# Substitutions in a nanobody against a DUF2384 protein

A phenylalanine on a loop stands out at this site, next to helices rich in lysine and arginine. The target is a DUF2384 domain-containing protein from Alteromonadales, possibly just one domain of it.

Target sequence: MFNDIDKNDSLENWAKALSIPTQTVMYSIGLSFELSDLRNPVNKLLVKKRLRDIYALLNSVRTWFESDKECWTWFVSKQLPAFSPSTPSEIVRRYQDRGINGLYDWIEERKTGNFQ

Starting nanobody: DVQLVESGGGLVNPGGSLRLSCAASGRTDGINAMGWFRQAPGKEREFVVAIDRDGGTEDAVSLEGRFTISRDNAKNTVYLQINSLRPEDTAVYYCASVLLFPDGDTLEVPVTEYWGQGTLVTVSS

Predicted complex (target, then binder):
């Protein structure tokens, strides 16, 4: 469980907790919106859903790390060889929902020891 | 290339109910969220309600929960249930969708928006 971020937290709360700009959070979770695009509530709903999906993904691996920021650093910086290699953030940017599903499959294999 | 087609509009008495439908066709695999907007004569288009792929919803606070969205993923269709209709609900109701079409080659996938033609709801006085 993240200490400073809740399941339903806003983009701004994510940015505050991670000490990064809101645009950087949005880009990192795979969305290339301008902040002005969030005036459209359908776009806001998409951002809220993506935040919940990324929260769930990161929470599934949270115990691998000592802090929320280390978990986030993994998400944006750790190149995963199984993905040619790509960071989890890049996989989400490139493949959107299918990227998130691929990451879950990868995570599940590691939890069961299939990558021995 | 997504097409959105609204249906179900018509003339209703105050206090009545209507169910609007929005069917999506074409490249629907990229649809991430769908929603309803409305435009009364001489007014700007305003947000009503939206739904994401997992059933999460957002609605306009001023509508007092009288508008409910639902989704049938198998038919790529969203529905708008309008209850306790009032004359001020008279408007053209538009369906909109927000799509992300990943190509696997780029790290910046643009958002694409599609709009239906609208369906007229008239609440008699």
């Amino acid at each position: 469980m993240f200490n400073d971020i809740d399941k339903n937290d806003s983009l701004e709360n994510w940015a505050k907790a991670l000490s990064i700009p809101t645009q950087t959070v949005m880009y990192s979770i795979g969305l290339s919106f301008e902040l002005s695009d969030l005036r459209n509530p359908v776009n806001k709903l998409l951002v809220k859903k993506r935040l919940r999906d990324i929260y769930a993904l990161l929470n599934s691996v949270r115990t691998w790390f000592e802090s929320d920021k280390e978990c986030w650093t993994w998400f944006v910086s750790k190149q995963l060889p199984a993905f040619s290699p790509s960071t989890p953030s890049e996989i989400v940017r490139r493949y959107q929902d299918r990227g998130i599903n691929g990451l879950y499959d990868w995570i599940e294999e590691r939890k069961t020891g299939n990558f021995q | 290339d997504v097409q959105l087609v609204e249906s179900g509009g018509g003339l209703v008495n105050p206090g009545g109910s209507l169910r609007l439908s929005c069917a999506a066709s074409g490249r629907t695999d990229g649809i991430n969220a769908m929603g309803w907007f409305r435009q009364a004569p001489g007014k700007e288009r305003e947000f009503v309600v939206a739904i994401d792929r997992d059933g999460g919803t957002e609605d306009a606070v001023s509508l007092e929960g009288r508008f409910t969205i639902s989704r049938d993923n198998a038919k790529n269709t969203v529905y708008l249930q309008i209850n306790s209709l009032r004359p001020e609900d008279t408007a053209v109701y538009y369906c909109a969708s927000v799509l992300l079409f990943p190509d696997g080659d780029t790290l910046e996938v643009p958002v694409t928006e599609y709009w239906g033609q609208g369906t007229l709801v008239t609440v008699s006085s």

The structures are predictions, and every verdict on binding is computed from their interfaces rather than measured. Numbering runs sequentially along each chain, with no antibody scheme. Each mutant is compared with the parent, the best design so far. The first parent has no reliable pose on the target.

## D54E and E113S

Binder Asp54 in CDR2 and Glu113 in CDR3 have no contacts that can be trusted. The calculation disfavors lengthening the first acid while removing the second. The pose remains uncertain, so contacts offer no explanation.

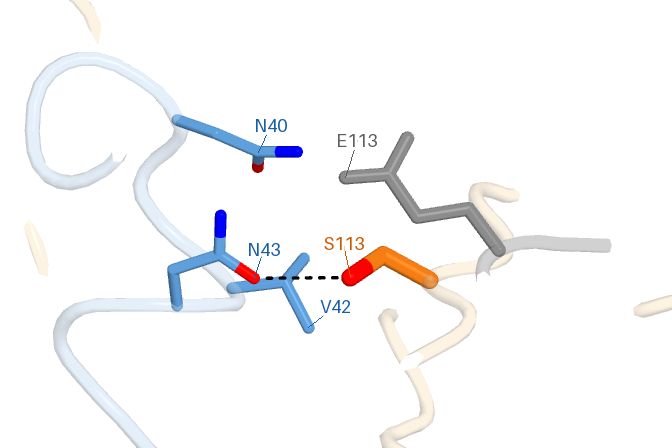
E113S near target Asn40, Val42 and Asn43, with the old side chain gray, the new one orange and target residues blue. Here and below, any dashes link polar atoms that lie close in one sampled model; a bond that most other predictions lack is treated as absent in the text.

## N32Y and L107Y

Tyrosines replace binder Asn32 in CDR1 and Leu107 in CDR3, neither with a known partner. This mutant is disfavored, and the added aromatic surface brings no dependable pose.

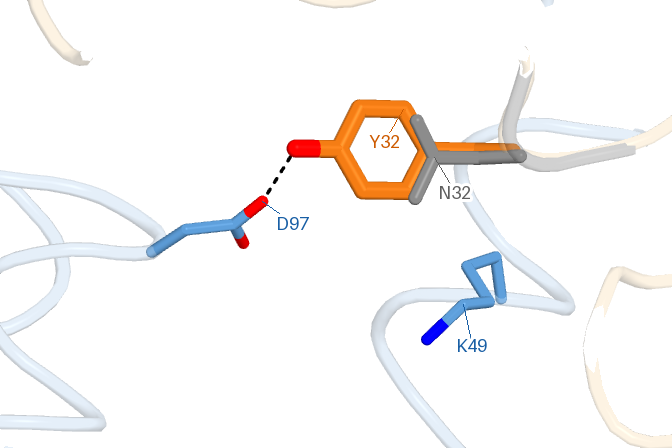
N32Y with target Lys49 and Asp97, the old binder laid onto the new pose.

## V98D and L107Y

Two hydrophobic CDR3 residues with no established contacts, Val98 and Leu107, become an acid and a tyrosine. The calculation disfavors the pair. The complex is still too uncertain to show why.

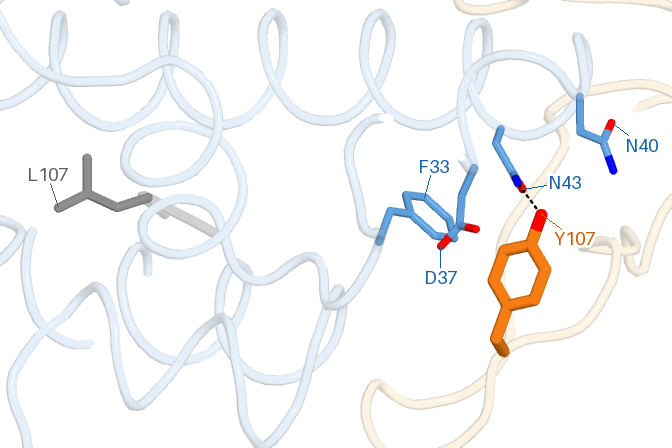
L107Y with target Phe33, Asp37, Asn40 and Asn43, the old binder laid onto the new pose.

## D52N and L100P

Binder Asp52 in CDR2 loses its charge, and Leu100 in CDR3 becomes proline; neither has a defined partner. The mutant is disfavored and its placement unresolved, so the starting nanobody remains the parent.

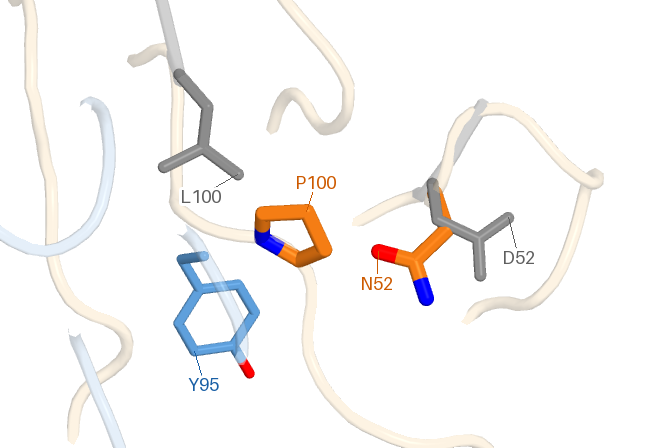
L100P and D52N with target Tyr95.

## G104P and V111L

Both substitutions fall in CDR3, where Gly104 and Val111 have no assignable contacts. The calculation favors this mutant, which becomes the parent.

A credible pose appears, with binder Leu111 against target Phe33, Asp37 and Asn43. Pro104 makes no consistent contact, but proline restricts the backbone far more than glycine and may help organize the loop. This mutant alone cannot separate the two effects.

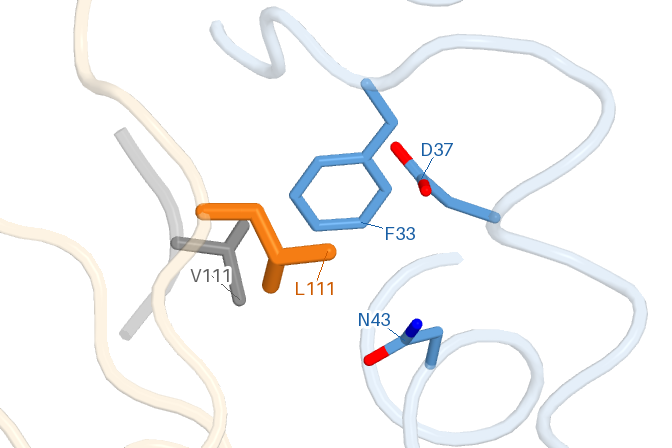
V111L with target Phe33, Asp37 and Asn43.

## M34V

Binder Met34, in CDR1, only grazes target Val42. With valine there, the calculation is essentially indifferent, and the parent stays. Val34 grazes the same residue, suggesting that this position contributes little directly.

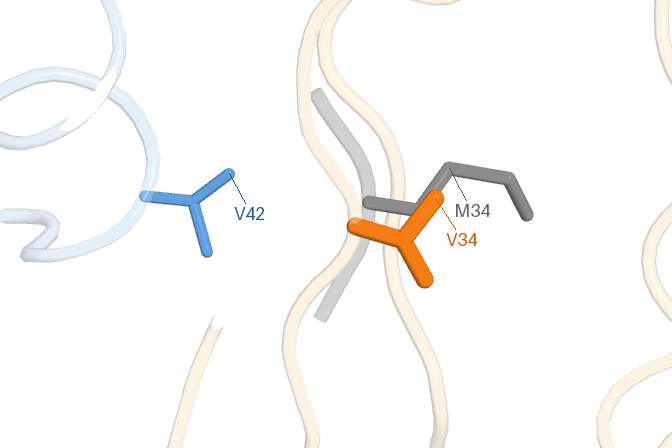
M34V with target Val42.

## A50E and L107I

Binder Ala50 in CDR2 rests on target Val42, and Leu107 lies against target Arg94. Replacing both is strongly disfavored, and the pose becomes unreliable. A larger, charged side chain beside a hydrophobic valine is a plausible cause, though isoleucine's different branching could also matter.

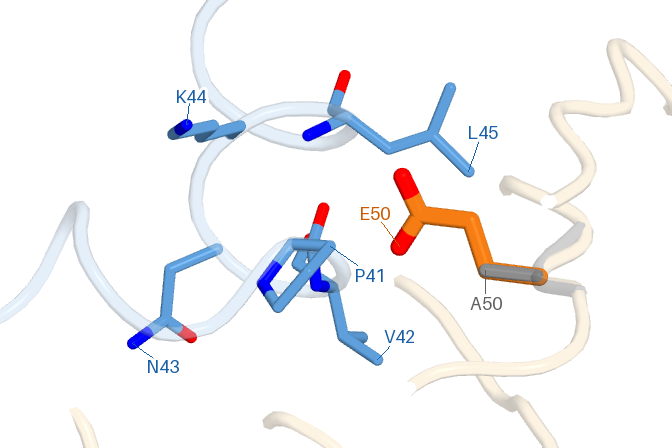
A50E with target Pro41 through Leu45, the mutant laid onto the parent's pose.

## D54Q

Binder Asp54 lies against target Lys49 and forms a salt bridge with it, while also sitting near the like charge of target Asp53. The calculation strongly disfavors glutamine, and no trustworthy pose survives.

The salt bridge apparently outweighs the nearby repulsion. Length may matter too, since glutamate was also disfavored here, although with a second substitution and on an unposed parent.

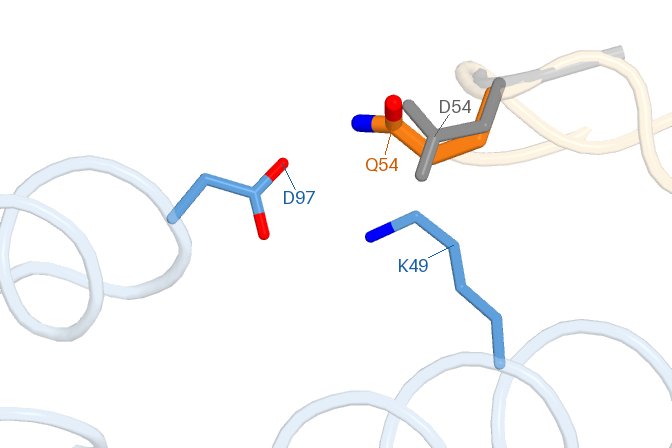
D54Q with target Lys49 and Asp97.

## D52R and P102T

Binder Asp52 contacts target Leu45 and Lys49 and forms a salt bridge with target Arg52. Pro102 in CDR3 just brushes target Arg94. The double mutant is heavily disfavored and loses its defined pose.

Placing a positive charge against a basic helix is the likely problem, and the earlier D52N mutant also lacked this acid. Losing proline's rigidity may add to the cost.

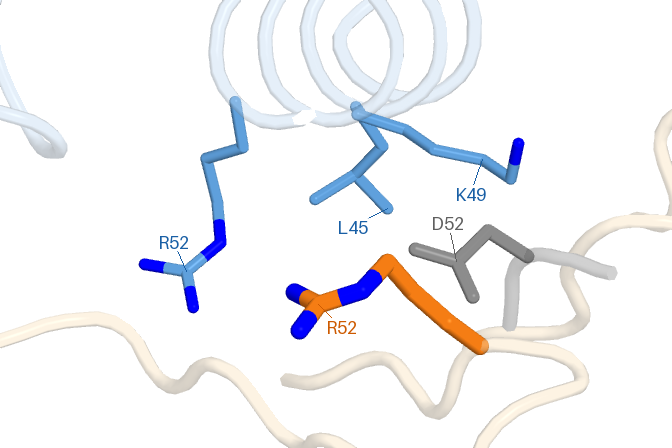
D52R with target Leu45, Lys49 and Arg52.

## E58S and L100F

Binder Glu58, in CDR2, forms a salt bridge with target Lys48, while Leu100 nestles among target Leu31, Phe33, Leu46 and Gln96. Together, the substitutions are strongly disfavored by the calculation, leaving no dependable pose.

Serine cannot supply the charge, and phenylalanine may fit poorly in a space that suits leucine. Either could account for the result.

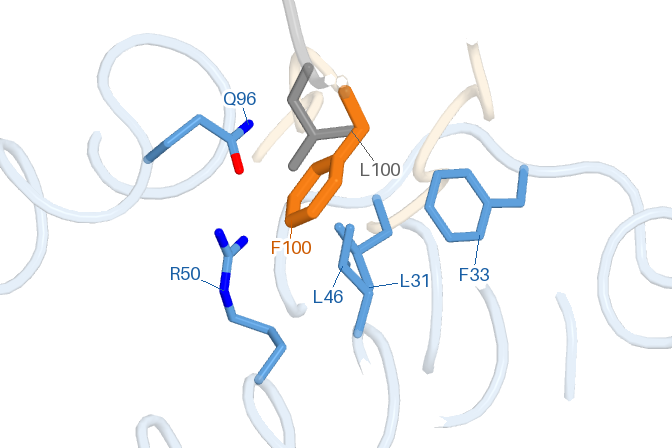
L100F with target Leu31, Phe33, Leu46, Arg50 and Gln96, the mutant laid onto the parent's pose.

## L111V

This restores the original valine where binder Leu111 touches target Phe33, Asp37 and Asn43. The reversal is favored and carried forward.

Val111 touches only Phe33, and CDR3 contacts shift. Binder Pro102 meets target Gln96, and Pro104 meets target Arg94 and forms a backbone hydrogen bond with it. Binder Val98 leaves target Leu46, and Val109 leaves Gln96. The smaller side chain may let the loop settle better. G104P is now the only difference from the start, so it accounts for the gain so far.

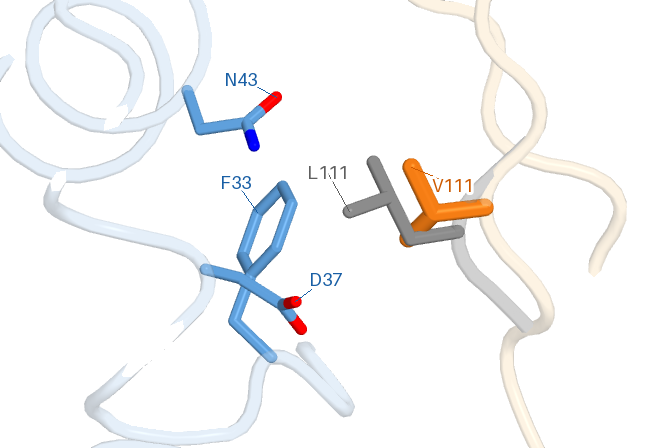
L111V with target Phe33, Asp37 and Asn43.

## A33I and V109F

Binder Ala33 in CDR1 lightly touches target Val42, and Val109 in CDR3 makes a backbone hydrogen bond to target Ser32. The calculation disfavors enlarging both.

Ile33 reaches target Val42, Leu45 and Leu46, and Phe109 lies on target Leu31, Ser32 and Gln96. Binder Glu58 also gains target Leu45. However, the backbone hydrogen bonds from positions 104 and 109 disappear, as do the contacts of binder Ala50 with target Val42 and Leu107 with target Glu90. The extra packing seems to come at the expense of CDR3's placement.

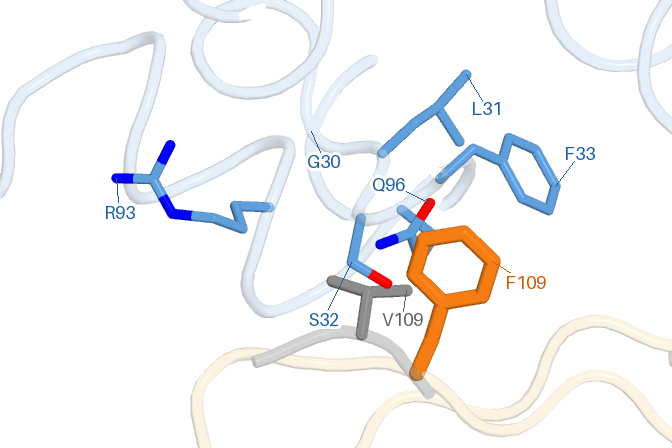
V109F with target Leu31, Ser32, Phe33, Arg93 and Gln96.

## V109F

Here binder Val109, with its backbone bond to target Ser32, is replaced on its own. The mutant is strongly disfavored.

Phe109 now lies against target Arg93, Arg94 and Gln96, the Ser32 bond is gone, and binder Pro102 loses Gln96. Both phenylalanine mutants lose that bond, suggesting that the ring is too bulky to keep the backbone in place.

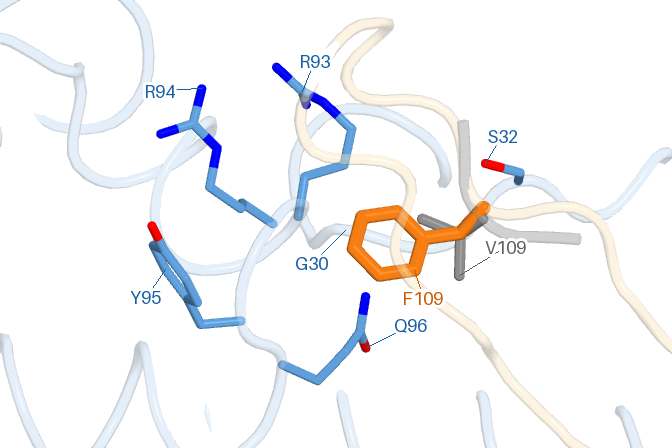
V109F with target Ser32, Arg93, Arg94, Tyr95 and Gln96.

## A33I and E108S

Binder Ala33 skims target Val42, and Glu108 in CDR3 skims target Ser32 and Arg93. The calculation favors this combination, making it the parent.

Ile33 sits on target Leu45 and Leu46, while Ser108 keeps only a light touch on Ser32. Binder Asp54 gains a salt bridge with target Arg52, and Glu58 reaches target Lys44. In the binder framework, Phe47 gains target Val42 and Phe37 loses Pro41 and Val42; Ala50 also loses Val42. Isoleucine against two leucines is a sensible hydrophobic match, but neither substitution is tested alone.

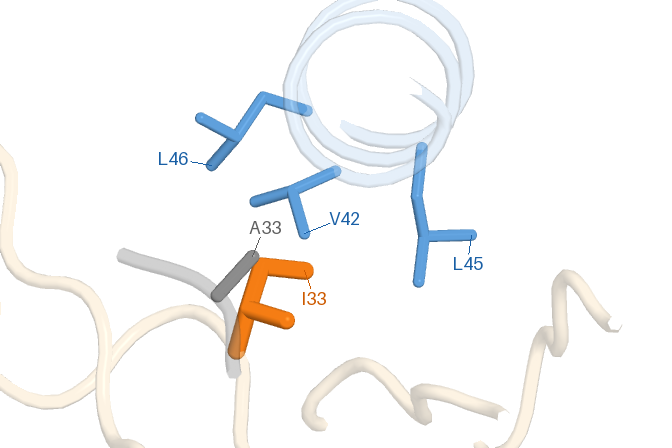
A33I with target Val42, Leu45 and Leu46.

## E113T

Binder Glu113 has no persistent contact with the target. Threonine is favored by the calculation and is kept. It makes no lasting contact either, and binder Pro102 loses its contact with target Tyr95, so the contacts do not explain the gain.

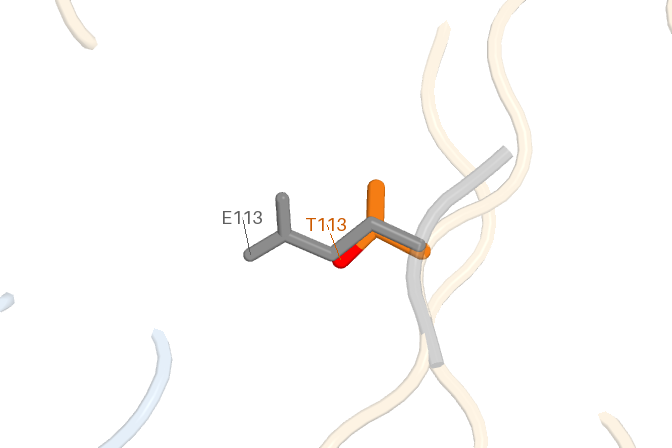
E113T, with no target residue close enough to be drawn.

## N32Q and D103N

Binder Asn32 lies on target Leu46 and hydrogen-bonds to target Asp97, while Asp103 in CDR3 has no regular partner. The pair is favored, and both are retained.

Gln32 keeps both interactions with a longer amide. Asn103 forms a backbone-to-backbone hydrogen bond with target Arg94, and binder Leu100 gains contact with target Gln96. Since the new bond uses the backbone, any benefit from Asn103 may come through loop shape, though the two substitutions are not separated.

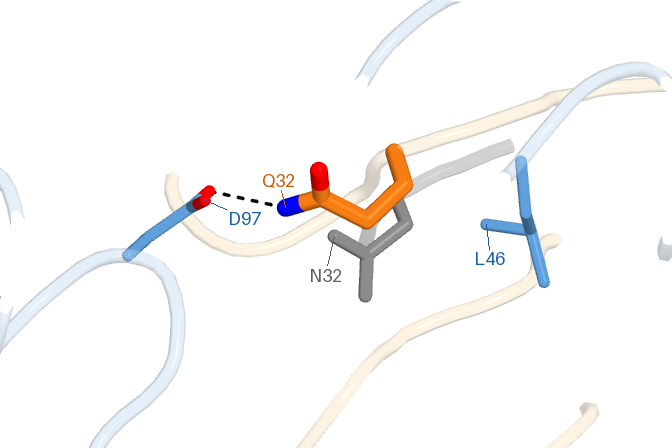
N32Q with target Leu46 and Asp97.

## What this target wants from a binder

The best design carries N32Q, A33I, D103N, G104P, E108S and E113T. The calculation favors it far above the start, and its predicted interface is confident.

Final nanobody: DVQLVESGGGLVNPGGSLRLSCAASGRTDGIQIMGWFRQAPGKEREFVVAIDRDGGTEDAVSLEGRFTISRDNAKNTVYLQINSLRPEDTAVYYCASVLLFPNPDTLSVPVTTYWGQGTLVTVSS

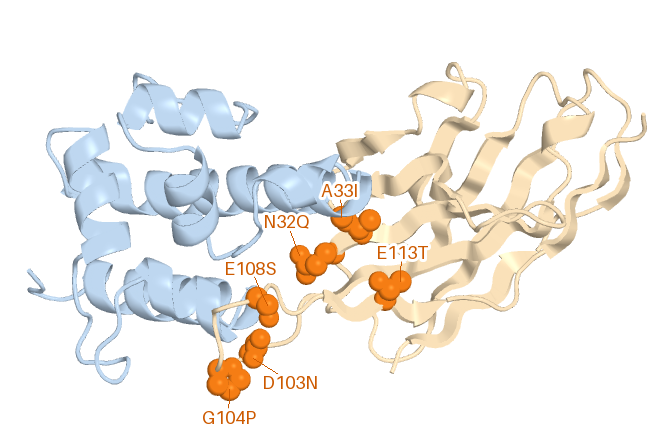
The final complex, with the target pale blue, the binder pale orange and side chains that differ from the start as orange spheres.

The predictions favor acids in CDR2 facing the target's basic helix. Binder Asp52 pairs with target Arg52, Asp54 with Lys49 and Arg52, and Glu58 with Lys48. The evidence is most direct for Asp54.

They also favor hydrophobic cover over target Pro41, Val42, Leu45 and Leu46, supplied by binder Ile33, Val98, Leu100 and framework Phe37 and Phe47. At the edge of this patch, an amide at binder position 32 bonds to target Asp97.

In CDR3, the models prefer proline at 104, modest valines at 109 and 111, and threonine over glutamate at 113. Binder Val109 rests on target Leu31, Ser32 and Phe33, while Pro102 and Pro110 meet target Tyr95 and Gln96. Backbone hydrogen bonds link binder Asn103 to target Arg94 and Thr106 to Ser32.

The predictions argue against removing or reversing the CDR2 charges and against an aromatic ring at binder position 109. Less certainly, because these substitutions came in pairs, they discourage a charge at 50, replacing Leu100, and tyrosine at 107.